Researcher: The target is the UPF0235 protein A2521_10465, from bacteria: MKTANAGDLPASCLVEQQDGTLSLTVHVQPRASRTRLCGLHGNAVKLGITAPPLDGRANDMVIEFLARLFRLPKSALTIKTGHQSRAKILTIRTLSLQEAAGILELALRK

The starting binder is a nanobody: QVQLQESGGGLVQAGGSLRLSCAASGSISSDDLMGWYRQAPGKQREFVAISLNGNTFDAGSVKGRFTISRDNAKNTVYLQMNSLEPEDTAVYYCNVKPPSGSYWGQGTQVTVSA

Predicted starting complex, target first:
Amino acid sequence: MKTANAGDLPASCLVEQQDGTLSLTVHVQPRASRTRLCGLHGNAVKLGITAPPLDGRANDMVIEFLARLFRLPKSALTIKTGHQSRAKILTIRTLSLQEAAGILELALRK
Amino acid sequence: QVQLQESGGGLVQAGGSLRLSCAASGSISSDDLMGWYRQAPGKQREFVAISLNGNTFDAGSVKGRFTISRDNAKNTVYLQMNSLEPEDTAVYYCNVKPPSGSYWGQGTQVTVSA
Repeated sequence: MKTANAGDLPASCLVEQQDGTLSLTVHVQPRASRTRLCGLHGNAVKLGITAPPLDGRANDMVIEFLARLFRLPKSALTIKTGHQSRAKILTIRTLSLQEAAGILELALRK
Repeated sequence: QVQLQESGGGLVQAGGSLRLSCAASGSISSDDLMGWYRQAPGKQREFVAISLNGNTFDAGSVKGRFTISRDNAKNTVYLQMNSLEPEDTAVYYCNVKPPSGSYWGQGTQVTVSA
């Protein structure tokens, strides 16, 4: 029996918005040795990046990494808030809540 | 480039079972995101089941009834569908997404009669 269920979802970091797009809350951990998904941090997914969090390069790295993670073009992701902050909220287009949650859950497993 | 061919669809009575197969023309890596999707008439395509690195995640609508799997020796992805319901009637598509790229099959029709 395969029991992929709601308990396996990082439910609070992904929210479906009224327009059908998704909101993903990200906490950026800067100056990591490599860019990677690090787990959960409160209501956010923790993402290590190699650059400082407060410049445009960091934002590009976040978008590029998450686009590859969700197998989406970079244009499907935009930073909604937090351009100058470790705490960022991204808008994700063209992906359903269940699918995004599933991909994130599988990526957080080793 | 990977080409995908689905098979195994057909007409089945409610409560029945089918196994869909998706043959790939090239090697499939464990870090490729593999999935089955479906589209019923008049509806948007929806995710059914996905697999990554040997782990799986199923949509709530098919929870406990459908199982995605793969056979590395045959380069084939499967969807075992049990306890079929008329609401499962749709064209089913296989999808393989490496970190860069996305490949889709042409689809196979599954029709579940009452």

How does it sit?

Modeller: All structures and binding effects here are computed, not measured. Numbering runs sequentially along each chain, without an antibody scheme. The nanobody lies along a target helix. Its framework Y37, F47 and G60 meet target Q98 and E99, while CDR2's I50, L52 and F57 cover target G102, I103 and L106. Binder N55 hydrogen-bonds to target R109, and binder D31, L33 and K97 meet target loop residue R71.

Researcher: Is binding gained or reduced with I50T+N55Y+F57M, in CDR2?

Modeller: Greatly reduced, the prediction says. No reliable pose emerges. All three original residues contacted the helix, so no single swap can be blamed.

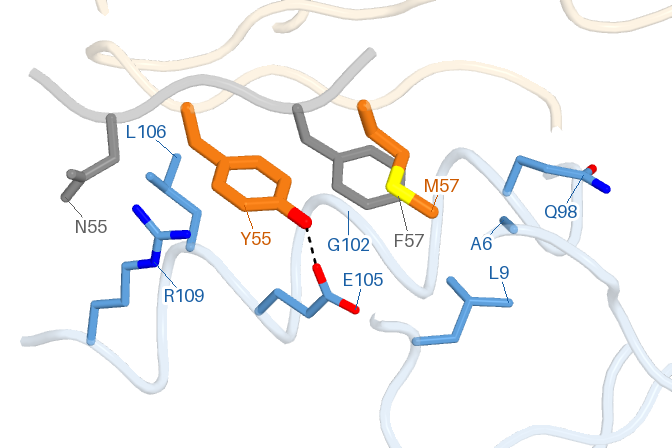
F57M and N55Y near target G102, L106 and R109, with old side chains gray, new ones orange and target residues blue. Dashes in these pictures mark polar contacts in a single prediction; the text follows the consensus of the predictions, so the two can differ.

Researcher: Is L52T a downgrade from the parent?

Modeller: Yes, a predicted downgrade. Threonine still rests against target L106, but being smaller and more polar, it probably covers that leucine less well.

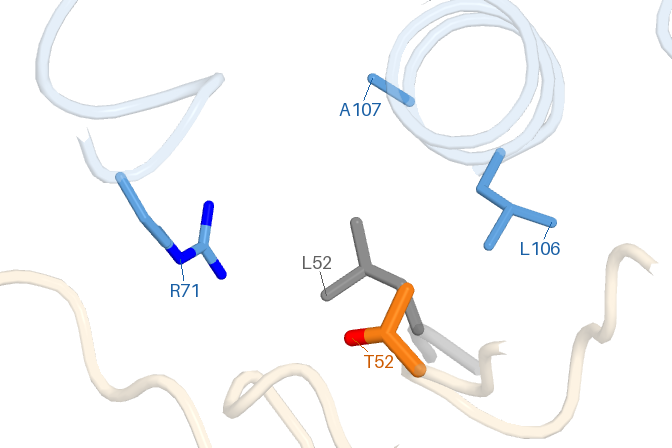
L52T near target R71, L106 and A107.

Researcher: Is binding worse or better with L52F+T56I+D58S, also in CDR2?

Modeller: Worse, as modelled. Phenylalanine keeps the contact with target L106, position 56 stays peripheral, and serine loses a faint touch on target Q98. These small changes don't explain the drop.

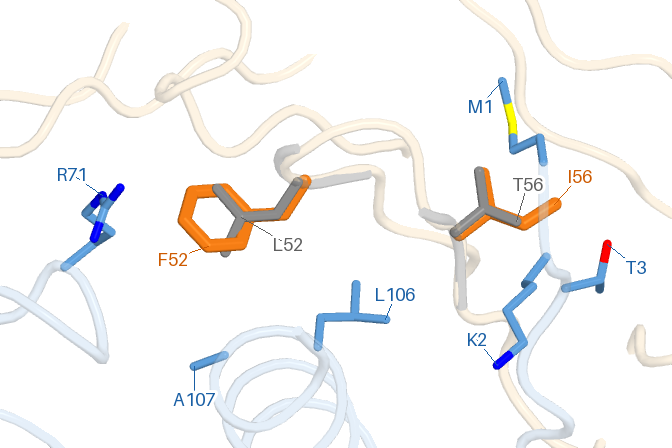
L52F and T56I near target K2, T3 and L106.

Researcher: Does P98E, in CDR3, gain or reduce binding?

Modeller: It reduces predicted binding. Both residues only graze target R71, and glutamate forms no salt bridge. Proline's rigidity may help shape the loop.

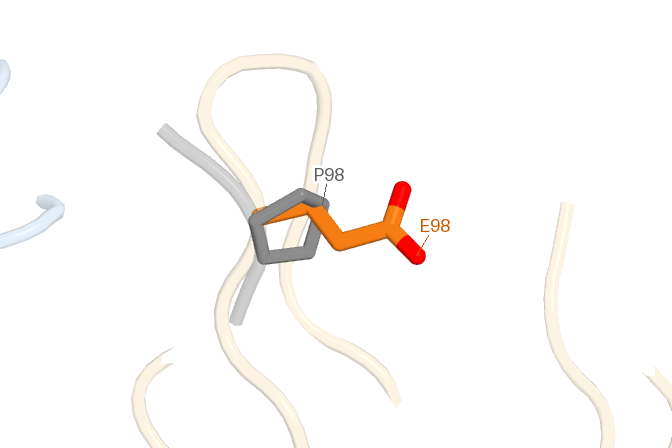
P98E, with no target residue close enough to draw.

Researcher: Should L33F+N55L+P99L, spanning all three CDRs, count as a downgrade?

Modeller: No, a predicted upgrade, and it becomes the parent. F33 keeps target R71 and I103 and also reaches L106. L55 gives up the hydrogen bond to target R109 but still lies against it, and L99 stays marginal. Binder D31 gains a salt bridge to target K110, L52 packs against that lysine, and P98's backbone bonds to target R71, though I50 loses target G102 and L106. Broader nonpolar coverage may help, but the swaps share the credit.

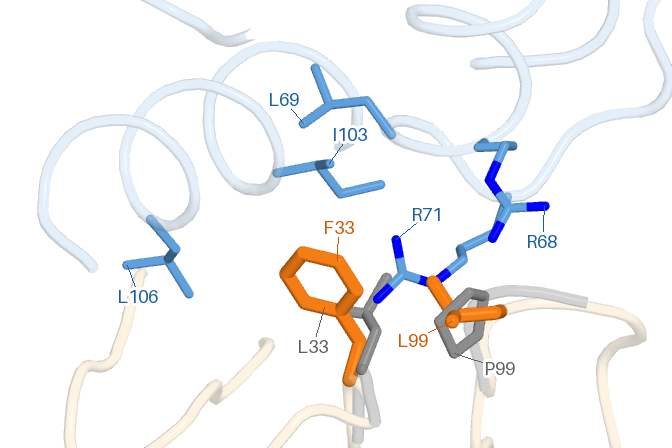
L33F and P99L near target R68, R71, I103 and L106.

Researcher: Is binding worse or better with P98W?

Modeller: Far worse, by prediction. The backbones of binder residues 97 and 98 both lose their hydrogen bonds to target R71, although L99 now contacts target R68. The bulky ring probably distorts the loop.

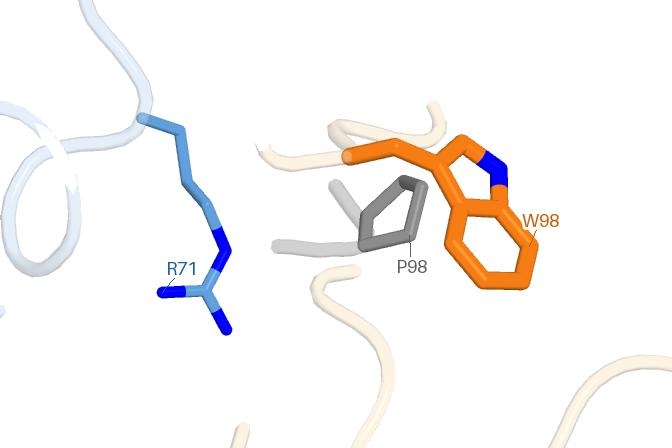
P98W beside target R71.

Researcher: Is binding gained or reduced with F33R+L55D+T56H?

Modeller: Sharply reduced in the model, with no dependable pose. Two nonpolar contact residues become charged, and arginine would sit near target R71. Either could hurt, as could the histidine.

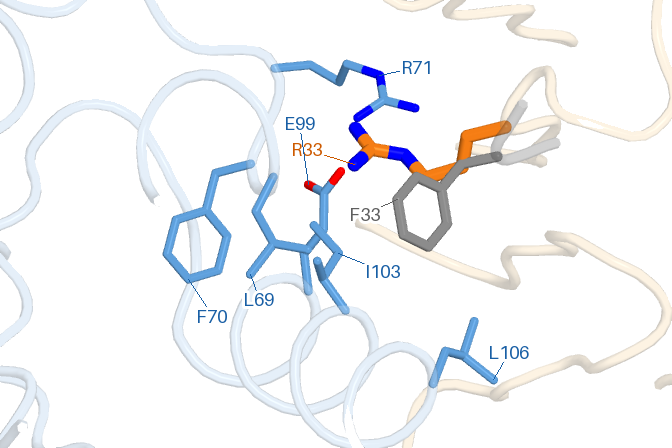
F33R near target R71, I103 and L106.

Researcher: Is L52R a step down?

Modeller: Yes, a predicted step down. Leucine's packing against target L106 and K110 gives way to a positive charge near target R71, which likely repels it. Binder D31 loses its bridge to target K110, and new contacts from F57 and K63 to target D8 don't make up the difference.

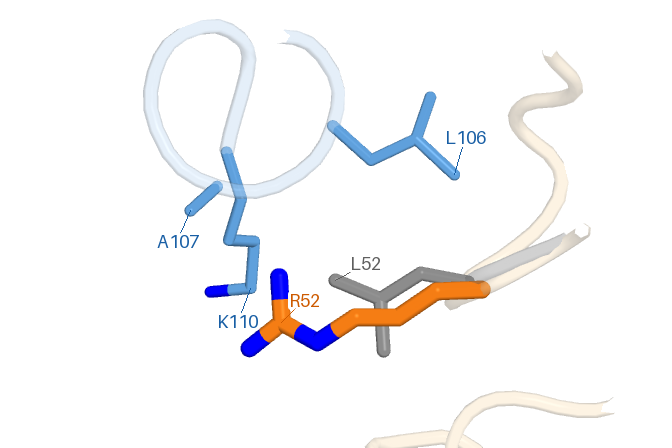
L52R near target L106, A107 and K110.

Researcher: Worse or better with L52R+N53D+P98A?

Modeller: Neither; predicted binding is about unchanged, and the parent stays. R52 faces like charges at target R71 and K110, but D53, in CDR2, bridges to K110 and may compensate. The CDR3 backbone bonds to target R71 go, while binder K97 and L99 gain packing.

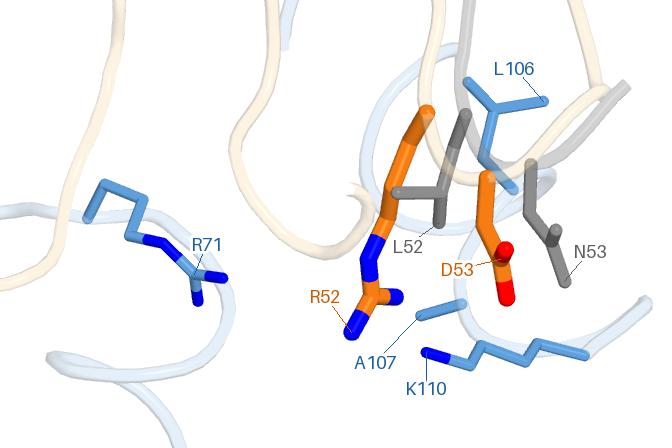
L52R and N53D near target R71, L106 and K110.

Researcher: Is binding gained or reduced with D31L+L55G+A59V?

Modeller: Reduced, as computed. Residue 31, in CDR1, loses its links to target R71 and K110, and glycine only skims target R109. V59 now meets target Q98 and binder D32 bridges to target R71, but the losses apparently weigh more.

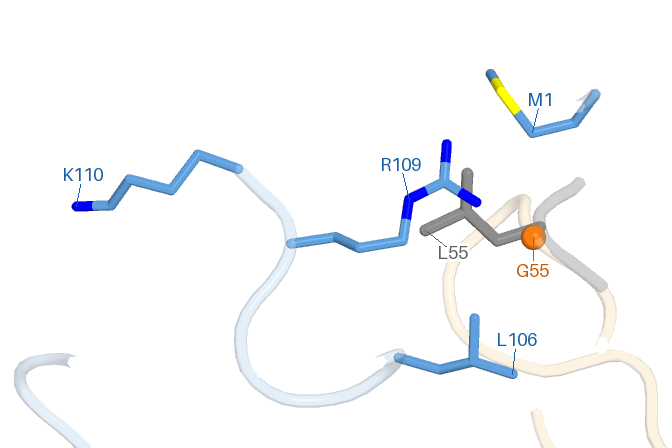
L55G near target L106, R109 and K110.

Researcher: Would T56D be a downgrade?

Modeller: Yes, a large predicted one. Threonine only brushed target K2, T3 and L106, and aspartate brushes L106 alone. The contacts don't explain so big a fall.

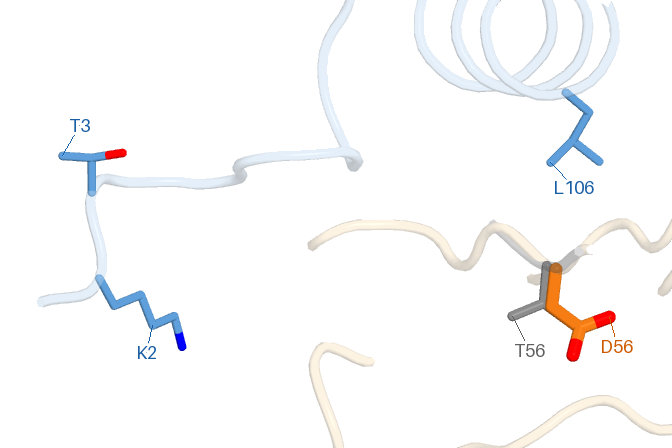
T56D near target K2, T3 and L106.

Researcher: Is binding worse or better with L55T+F57I+A59S?

Modeller: Predicted to be much worse, without a trustworthy pose. F57's ring spanned target N5, A101, G102, E105 and L106. Isoleucine may not replace that flat surface, though the other swaps could also contribute.

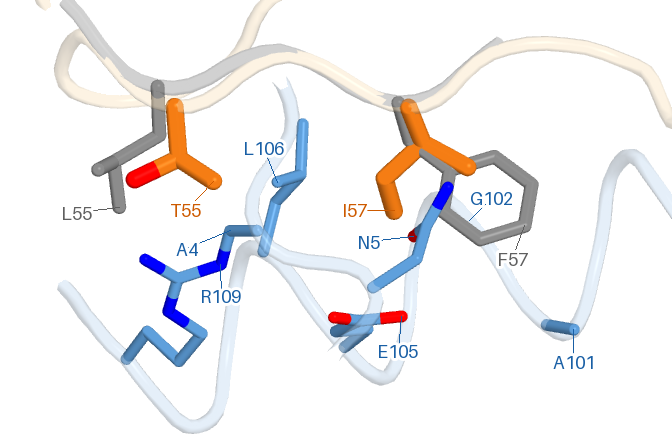
F57I and L55T, overlaid on the parent's pose, near target G102, L106 and R109.

Researcher: Does L52E+T56V+A59D gain or reduce binding?

Modeller: The model says it reduces it. E52 bridges to target R71 and K110, and D59 meets target Q98. However, residues 33 and 52 stop packing against target L106, D31 loses its salt bridge, and G60 loses its bond to target Q98. New charge pairs evidently need not repay lost contacts.

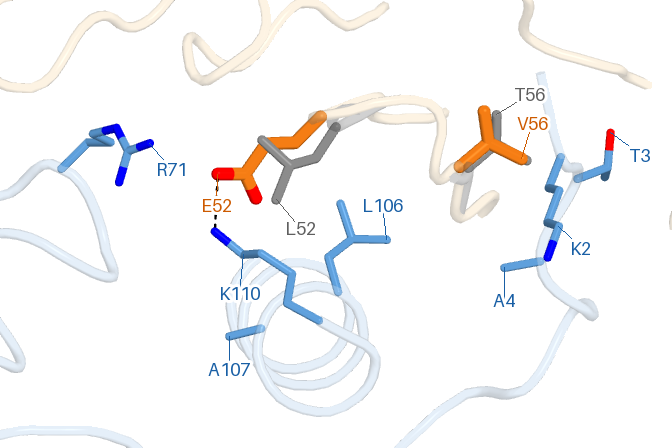
L52E and T56V near target R71, L106 and K110.

Researcher: Is F33L+L52I+P98R a downgrade?

Modeller: Yes, according to the prediction. L33 no longer reaches target L106, I52 and D31 lose their hold on target K110, and CDR3 loses its backbone bonds to target R71. Binder I50 and L55 pick up L106, seemingly not enough.

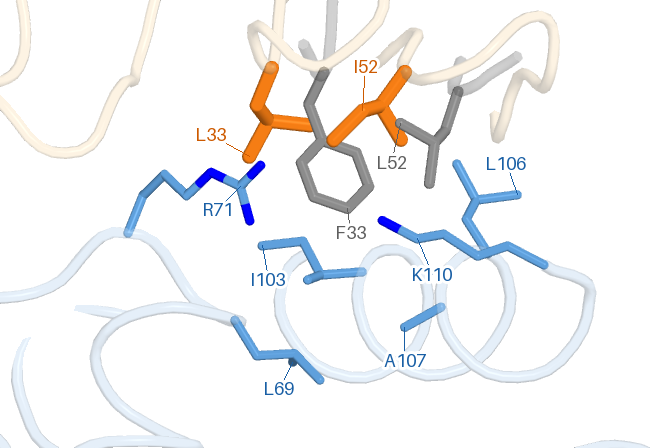
F33L and L52I near target R71, I103, L106 and K110.

Researcher: Worse or better with N53D alone?

Modeller: Better, as predicted, so this is the new parent. Asparagine hardly reached target K110, whereas aspartate sits against it. No salt bridge appears in this mutant, but a negative charge beside lysine plausibly helps.

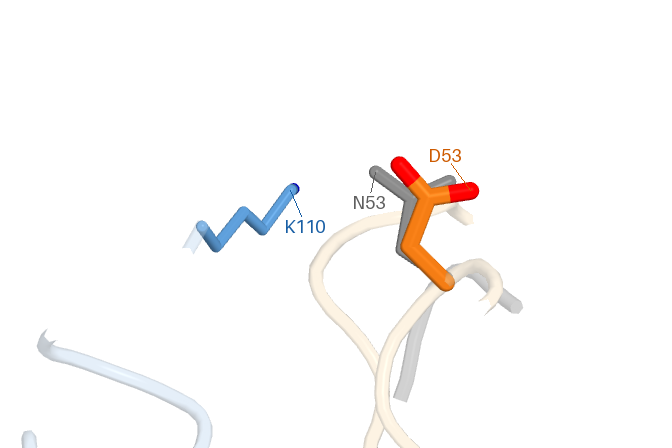
N53D beside target K110.

Researcher: Is binding gained or reduced with F57Y?

Modeller: Neither; it's essentially unchanged in the model, and the parent stays. Tyrosine keeps target A101, G102, E105 and L106 and adds a hydrogen bond to target A6's backbone. That bond may merely replace one to water.

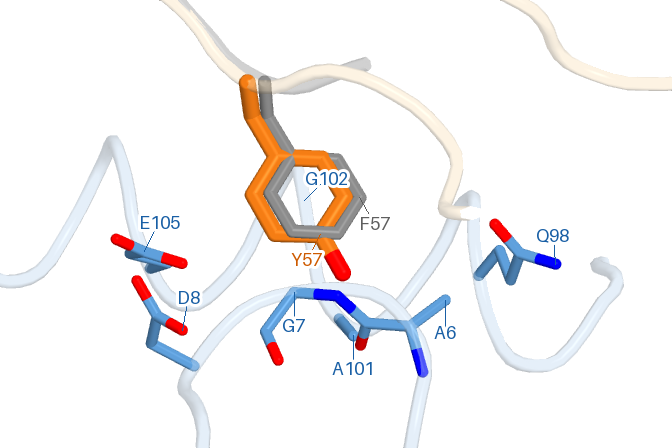
F57Y near target A6, A101, G102 and E105.

Researcher: Is S30R, in CDR1, a downgrade?

Modeller: No, essentially a lateral move by prediction, and it isn't kept. Serine's hydrogen bonds to target K110 vanish, as does L55's contact there, and arginine finds no lasting partner. Those contacts seem dispensable.

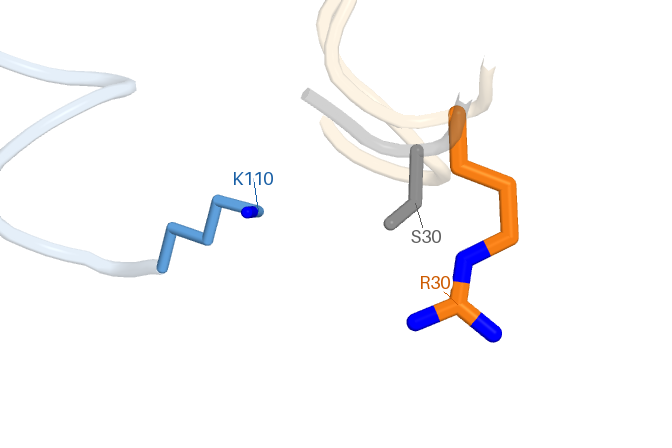
S30R beside target K110.

Researcher: Which design comes out best?

Modeller: L33F+N53D+N55L+P99L, which has a confidently modelled interface and is predicted to bind better than the start: QVQLQESGGGLVQAGGSLRLSCAASGSISSDDFMGWYRQAPGKQREFVAISLDGLTFDAGSVKGRFTISRDNAKNTVYLQMNSLEPEDTAVYYCNVKPLSGSYWGQGTQVTVSA

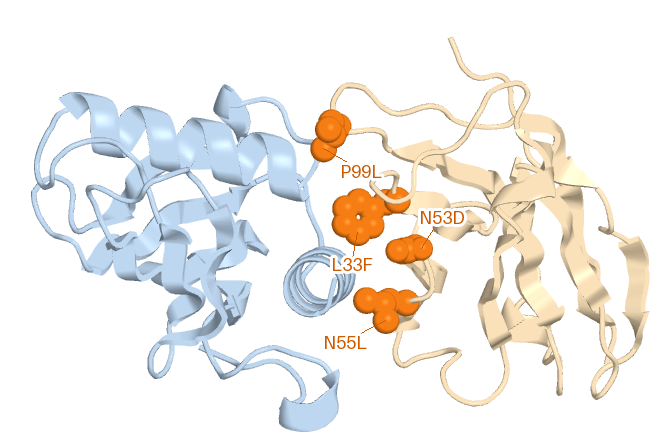
The final complex, target pale blue and binder pale orange, with side chains that differ from the start as orange spheres.

Researcher: What does this target want from a binder?

Modeller: The predictions favor nonpolar coverage of the target's helix from G102 to L106, with binder F33, I50, L52 and an aromatic ring at 57, plus L55 against target R109. They favor acidic residues at binder 31 and 53 near target K110, and proline at 98, where the CDR3 backbone bonds to target R71. Framework Y37, F47 and G60 hold target Q98 and E99, though none of the three was varied. They disfavor glutamate or tryptophan at binder 98, aspartate at 56, and threonine or an uncompensated positive charge at 52. An extra hydrogen bond or salt bridge is no guarantee of a predicted gain, especially when packing against target L106 is lost.